The target is the UPF0342 protein KHY51_03425 from Bacillota.

Target sequence: MNVYDQAHGLAQAIKASEEYKQYDQAKKKIKDNEELENMIKDFQSKQFEMQAKQLSGGQLTPEDMAGVQQLYAILLKDPLAASYIEAEMRFSLMMKDVYEILGEATGMGDMLG

Starting nanobody, numbered sequentially along the chain: QVQLVESGGALVQPGGSLRLSCAASGFTDNTVSMRWYRQAPGKEREWVAYISRYGSSTSYEDSVKGRFTISRDDARNTVYLQMNSLKPEDTAVYYCAKRHYDPLLLIMISWGQGTQVTVSS

Predicted complex (target, then binder):
Amino acid sequence: MNVYDQAHGLAQAIKASEEYKQYDQAKKKIKDNEELENMIKDFQSKQFEMQAKQLSGGQLTPEDMAGVQQLYAILLKDPLAASYIEAEMRFSLMMKDVYEILGEATGMGDMLG
Amino acid sequence: QVQLVESGGALVQPGGSLRLSCAASGFTDNTVSMRWYRQAPGKEREWVAYISRYGSSTSYEDSVKGRFTISRDDARNTVYLQMNSLKPEDTAVYYCAKRHYDPLLLIMISWGQGTQVTVSS
């Protein structure tokens, strides 16, 4: 059993999953709408900033939370954005499980929670 | 509000069996992976069992392999832990845990309140 052959097999299985297909399809539809894509990128950038703050031990401010909540509420009113956010969420949860399986197998997963 | 409620914990003799249940409510995706953990008095909480999205894959901590079985009923939003051939070292509070997406905090994990399992002669 070759580890690189198995890694390619995993990549194929991921691309064949319903989670990936829905994510990929929604992502392509967002690319056709520059304004919406920019709003989603801004939302995701704010999410990342909040997560990075928490991982470094910082406190989230009311301003941080309000900004993300406001963008989220706006994005959920647009069917394409809502579909993308849901698809990205589902795909991310699947990938987190994949990373945890690998981490457990190698002893590198103690930080996965 | 998301909630996980464990049940089925009891006092049993060594060699006995128990089935734990974990009922989930308030989650937007009922198909996400689920985990059981346990915590014995004075010890750190330890992972026990895992079941993937849709139940296609399961895994177990070495000391419970062959004795414990995790399963899920997505229609009832419930995950089970069938515990057979119980030993005194299985005595612990058992918790279920579910990973989920939060738009503010991204991927996070929620815990139930726990159910007590005591194995003693």

All structures and outcomes here are computed predictions, not measurements, and real binding may differ.

Can the L105Q/L106R mutant out-bind the starting nanobody? Yes, it is predicted to. Both positions lie in the binder's CDR3 loop. L105 only brushes target Q54 and L60, whereas glutamine hydrogen-bonds to Q54. L106 rests against target Q47 and Q51; arginine stays against Q47, hydrogen-bonds to it and to target S92, and forms a salt bridge with target E88. Its long, charged side chain seems suited to these polar neighbours, although neither mutation can be credited alone. This mutant becomes the current lead.

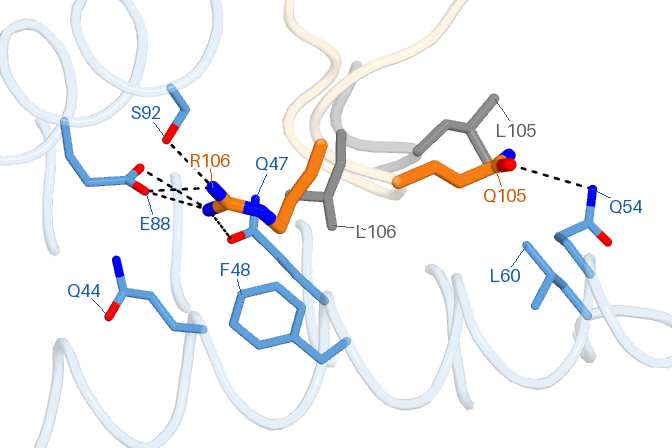
L105Q/L106R near target Q47, Q54, E88 and S92, with old side chains in gray, new ones in orange and target residues in blue. Only one of the repeated predictions is pictured each time, with dashes for its possible hydrogen bonds; the text goes by what most predictions agree on, which may be fewer bonds.

Does S33R/A97V strengthen or weaken the complex? It weakens the modelled complex. In CDR1, position 33 trades a hydrogen bond to target D97 for a salt bridge, while binder Y50 loses its hold on that aspartate, perhaps crowded out by the arginine. The binder's own position 97, in CDR3, makes no lasting target contact as alanine or valine.

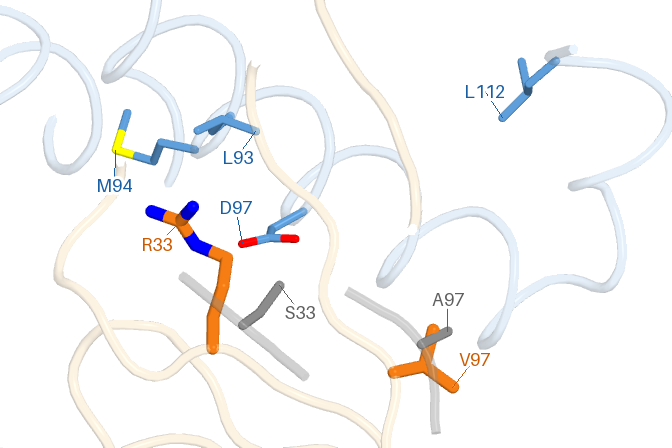
S33R/A97V with target L93, M94, D97 and L112.

Is binding preserved, improved or reduced following T31Q/Q105T? Predicted binding is greatly reduced. In the current lead, T31 of CDR1 grazes target R90 and Q105 hydrogen-bonds to target Q54. The mutant cannot be placed reliably on the target, so its contacts offer no explanation.

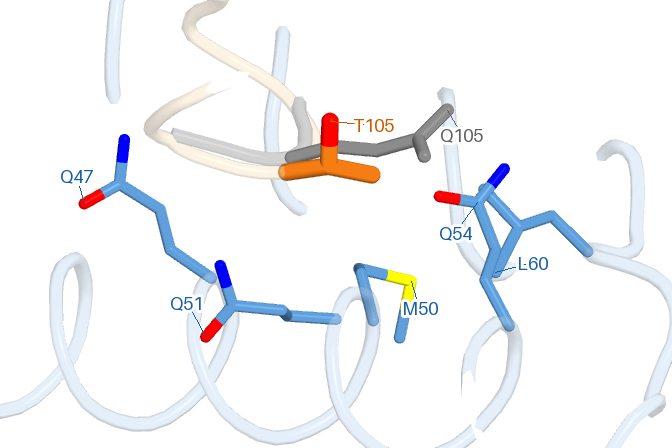
Q105T with target Q47, M50, Q51, Q54 and L60.

If P103M were made, would binding suffer? Yes, it is expected to suffer badly. This CDR3 proline lies against target Y72 while its backbone hydrogen-bonds to target Q47. With methionine, no dependable binding arrangement emerges. Proline restricts the backbone, so it may hold the loop in a shape that fits.

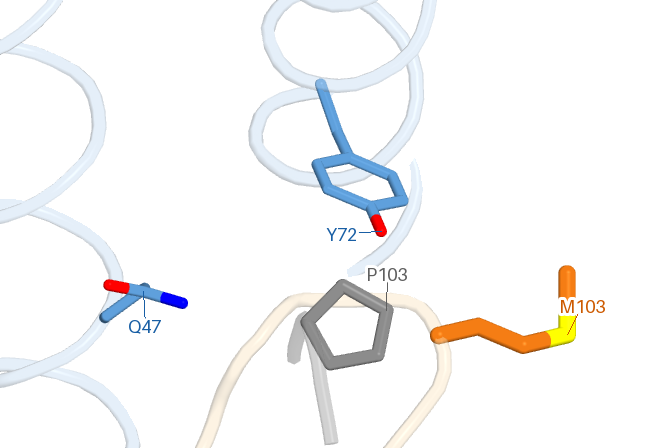
P103M laid onto the current lead's pose, beside target Q47 and Y72.

Is Y101E/R106S likely to make the binder stickier? No, it is predicted to be far less sticky. CDR3 gives up a tyrosine that touches target Q47 and M89, and the arginine that pairs with target E88. The mutant's placement is uncertain, but shifting the charge toward negative plausibly works against a site rich in acidic residues.

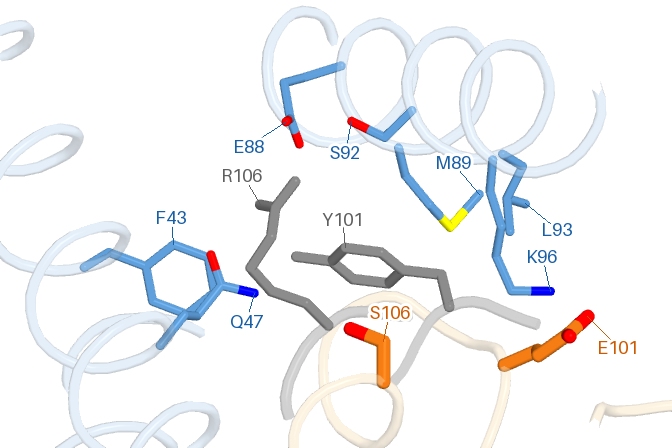
Y101E/R106S with target Q47, E88, M89 and S92.

Can S33K/Y50V out-bind the current lead? No, it falls short in the prediction. Lysine replaces the serine's hydrogen bond with salt bridges to target D97 and E100. In CDR2, however, Y50 hydrogen-bonds to D97 and leans on it and on target I101, and the shorter valine keeps none of this. The new charge pairs apparently do not make up for what is removed.

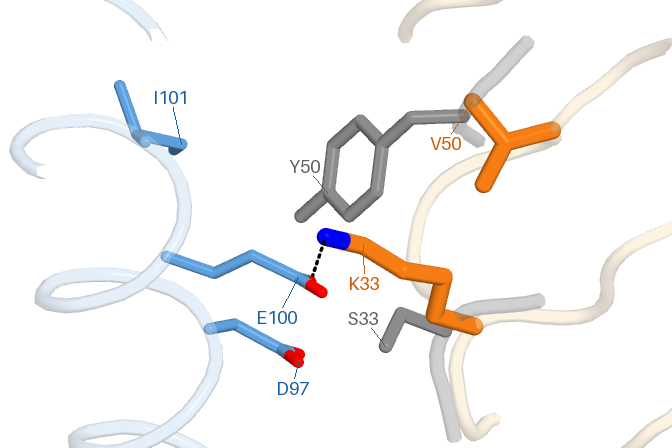
S33K/Y50V with target D97, E100 and I101.

Does Y54Q/Y101L make the complex stronger or weaker? Weaker, as computed. Y54 in CDR2 hydrogen-bonds to target R90, while glutamine merely skims target E19. Leucine at 101 loses the hydrogen bond to target Q47 but nestles against target M89, S92, L93 and K96. The binder also shifts, gaining hydrogen bonds through CDR3 and losing the one from Y50 to target D97, so the cost is hard to assign to either mutation.

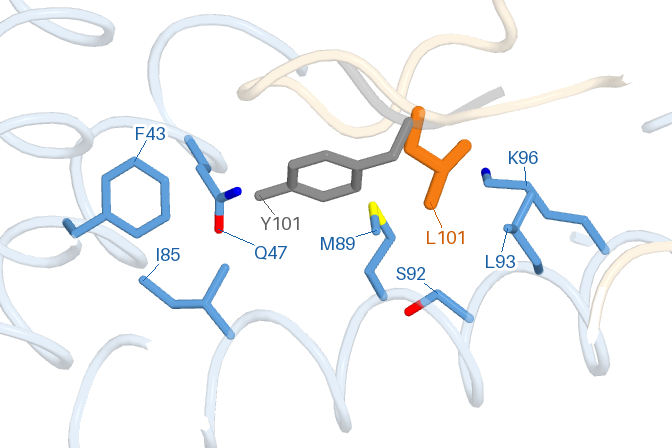
Y101L with target Q47, M89, S92, L93 and K96.

Does Q105T alone preserve, improve or reduce binding? It reduces predicted binding. Threonine exchanges the hydrogen bond to target Q54 for packing against target M50, Q51 and Q54 and a backbone hydrogen bond to Q51. Losses elsewhere may outweigh this: binder Y50 lets go of target D97, and binder L104 of target M50. The drop is smaller than with T31Q/Q105T, suggesting that T31Q adds harm in that pair.

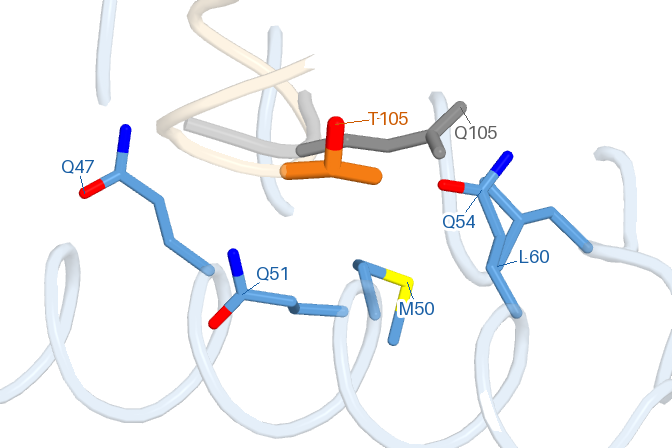
The single mutation Q105T with target M50, Q51 and Q54.

Would binding suffer with R53S? Yes, in the model it would. R53 in CDR2 forms a salt bridge with target E19, though it also sits near the positive charge of target R90. Serine removes that repulsion but hardly reaches E19, which suggests that the arginine is a net benefit in the current lead.

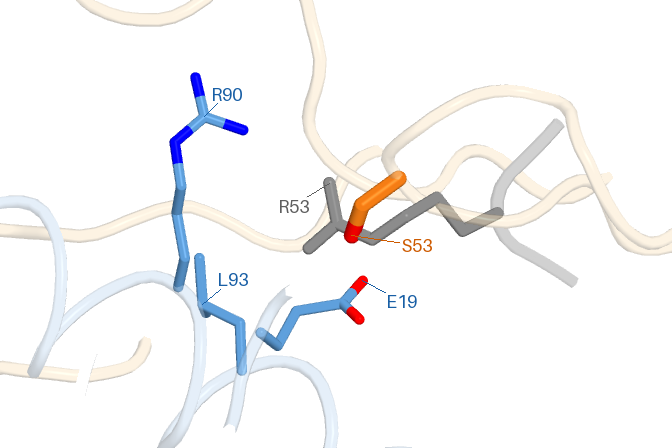
R53S with target E19, R90 and L93.

Is R53Y likely to give a stickier binder? No, the prediction is a much less sticky one. Tyrosine gives up the salt bridge to target E19 and instead lies against target R90, hydrogen-bonding to it. Meanwhile, binder S33 and Y50 both lose their hydrogen bonds to target D97. That wider disruption may be why tyrosine costs more than serine.

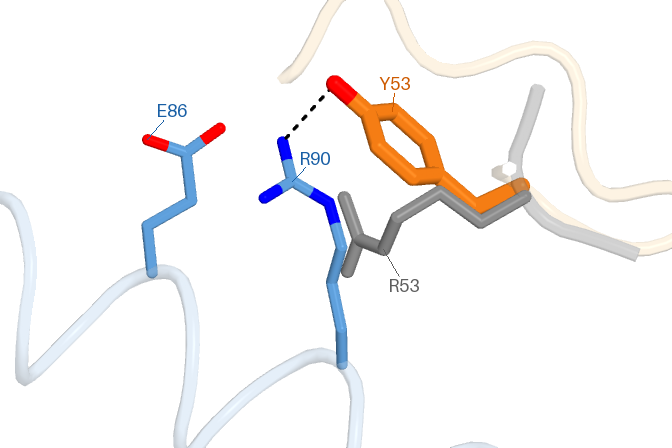
R53Y near target E86 and R90, with the old binder laid onto the new pose.

Can R53M/I107F bind more tightly than the current lead? No, its computed binding falls short. Methionine touches target E19 and L93 but cannot form the arginine's salt bridge. In CDR3, phenylalanine keeps the isoleucine's contacts with target S92 and L93 but loses target K96. Either loss could contribute.

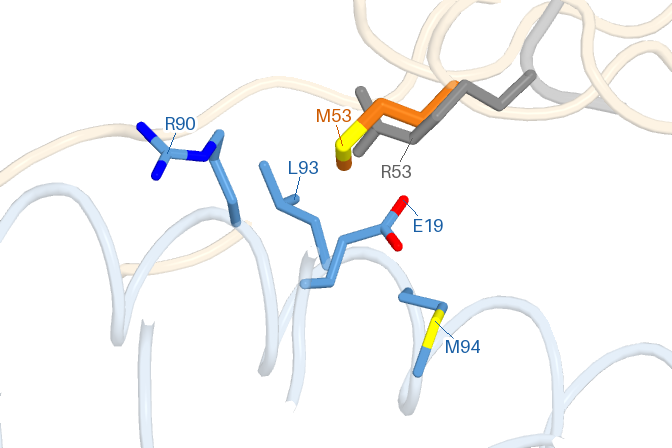
R53M with target E19, R90, L93 and M94.

Does S33P strengthen or weaken the complex? It is predicted to weaken it. Proline has no hydroxyl to hydrogen-bond with target D97 and scarcely meets it, and binder Y50 loses its grip there too. As with S33R, replacing this serine seems to unsettle the tyrosine that shares its partner.

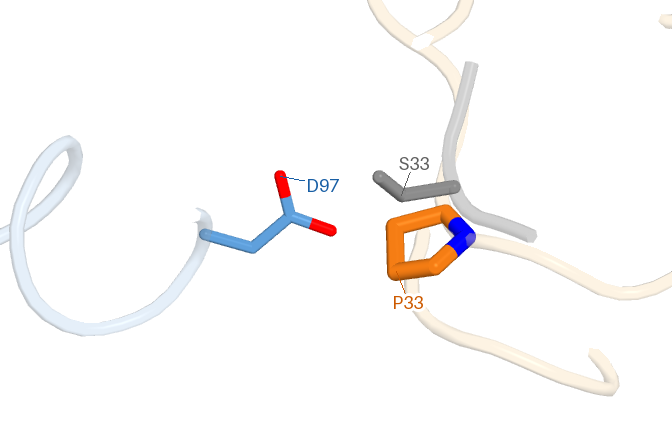
S33P beside target D97.

Is binding preserved, improved or reduced after R35G/R53D? It is sharply reduced in the prediction. Glycine removes the CDR1 side chain that bridges to target D97 and E100, and aspartate puts a negative charge where arginine pairs with target E19. No trustworthy structure of the complex results, but a poorer charge match is a reasonable inference.

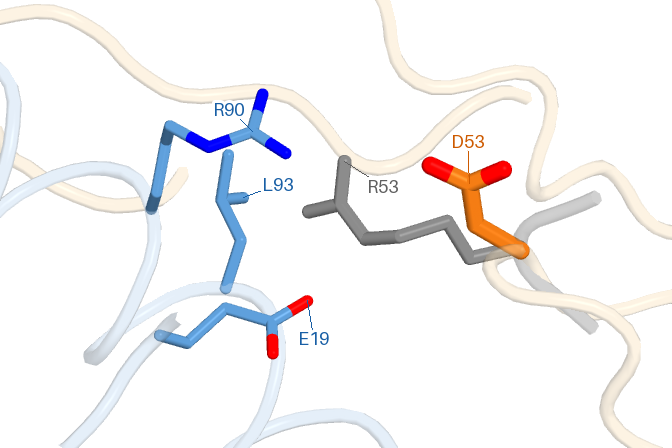
R53D laid onto the current lead's pose, near target E19, R90 and L93.

If R99N/Q105L were made, would binding suffer? No, it is expected to improve. R99 in CDR3 pairs with target E100 but lies close to the positive target K96; neutral asparagine hydrogen-bonds to E100 without that repulsion. Position 105 returns to its starting leucine, trading the hydrogen bond to target Q54 for packing against target M50, Q51 and Q54 and a backbone hydrogen bond to Q51. Threonine makes similar contacts without benefit, so these alone do not explain the gain. Elsewhere, binder R35 gains contact with target E104, and binder R53 loses both its salt bridge to target E19 and its closeness to target R90. Both mutations are carried into the current lead.

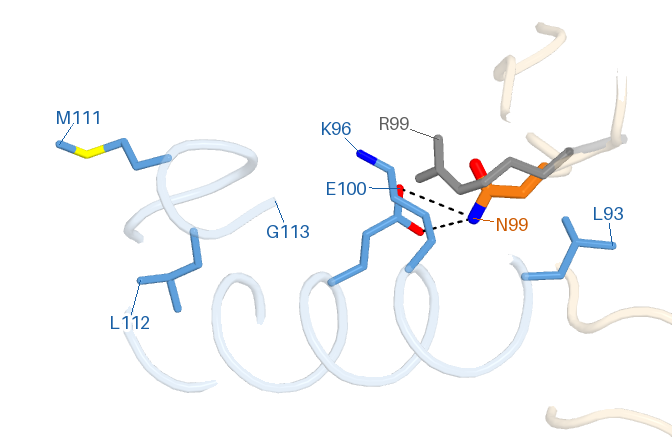
R99N with target L93, K96, E100 and L112.

Is S33D/Y101R likely to make this binder stickier? No, it is modelled as less sticky. Aspartate loses the serine's hydrogen bond to target D97 and sits near the negative target E100. Arginine at 101 leaves the tyrosine's partners, target Q47 and M89, to touch target L93 and pair with D97. The binder docks differently, so charge repulsion may be only part of the cause.

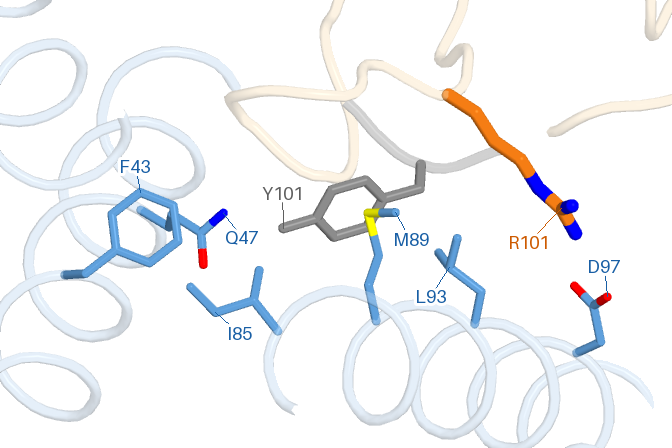
Y101R with target Q47, M89, L93 and D97.

Can Y101I out-bind the current lead? Yes, according to the prediction. Isoleucine gives up the hydrogen bond to target Q47, keeps contact with target M89 and adds target R90 and L93. A compact, branched side chain seems to fit this helix face well. Binder V32, N99 and L104 also settle against target L93, K96 and Q69, respectively, though L104 leaves target M50. The mutation is kept.

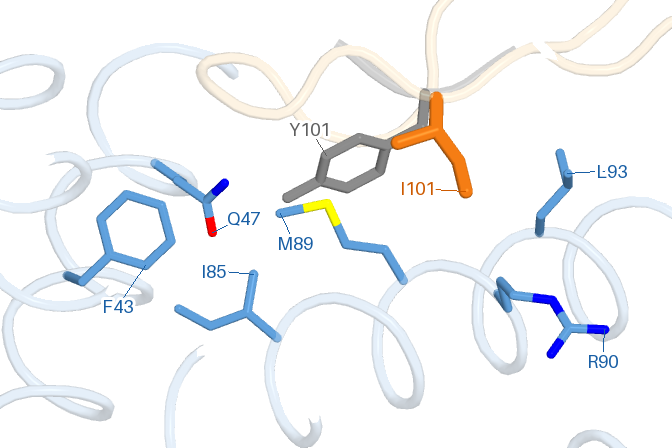
Y101I with target Q47, M89, R90 and L93.

The best design overall differs from the start by R99N/Y101I/L106R. Its predicted binding is far better, and its interface is modelled with confidence.

Final sequence: QVQLVESGGALVQPGGSLRLSCAASGFTDNTVSMRWYRQAPGKEREWVAYISRYGSSTSYEDSVKGRFTISRDDARNTVYLQMNSLKPEDTAVYYCAKNHIDPLLRIMISWGQGTQVTVSS

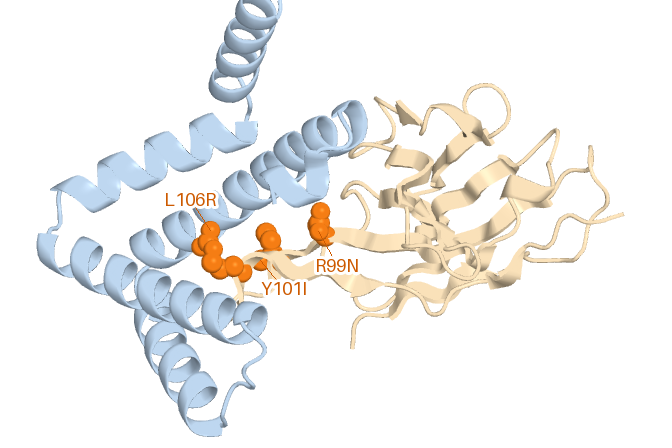
The final complex, with the target pale blue, the binder pale orange and the R99N/Y101I/L106R side chains as orange spheres.

Against this target, the predictions favor a largely hydrophobic CDR3 stretch: I101 against target M89, R90 and L93, a rigid P103 against Y72, L104 among M65, V68, Q69 and Y72, L105 against M50 and L60, and I107 against S92, L93 and K96. They also favor an arginine at 106 reaching target E88 and a neutral, polar residue at 99 beside target K96 and E100, though each arrives alongside another mutation.

At the target's acidic patch of D97, E100 and E104, the preferred arrangement is a positive binder R35, with the small S33 and aromatic Y50 both hydrogen-bonding to D97. Binder R53 fares better than its replacements, although its salt bridge is absent from the final complex. The predictions argue against replacing binder S33 or P103, against adding negative charge to these loops and, from paired mutations only, against a charged residue at binder position 101. Above all, they caution against judging a new contact without checking what the rest of the interface loses.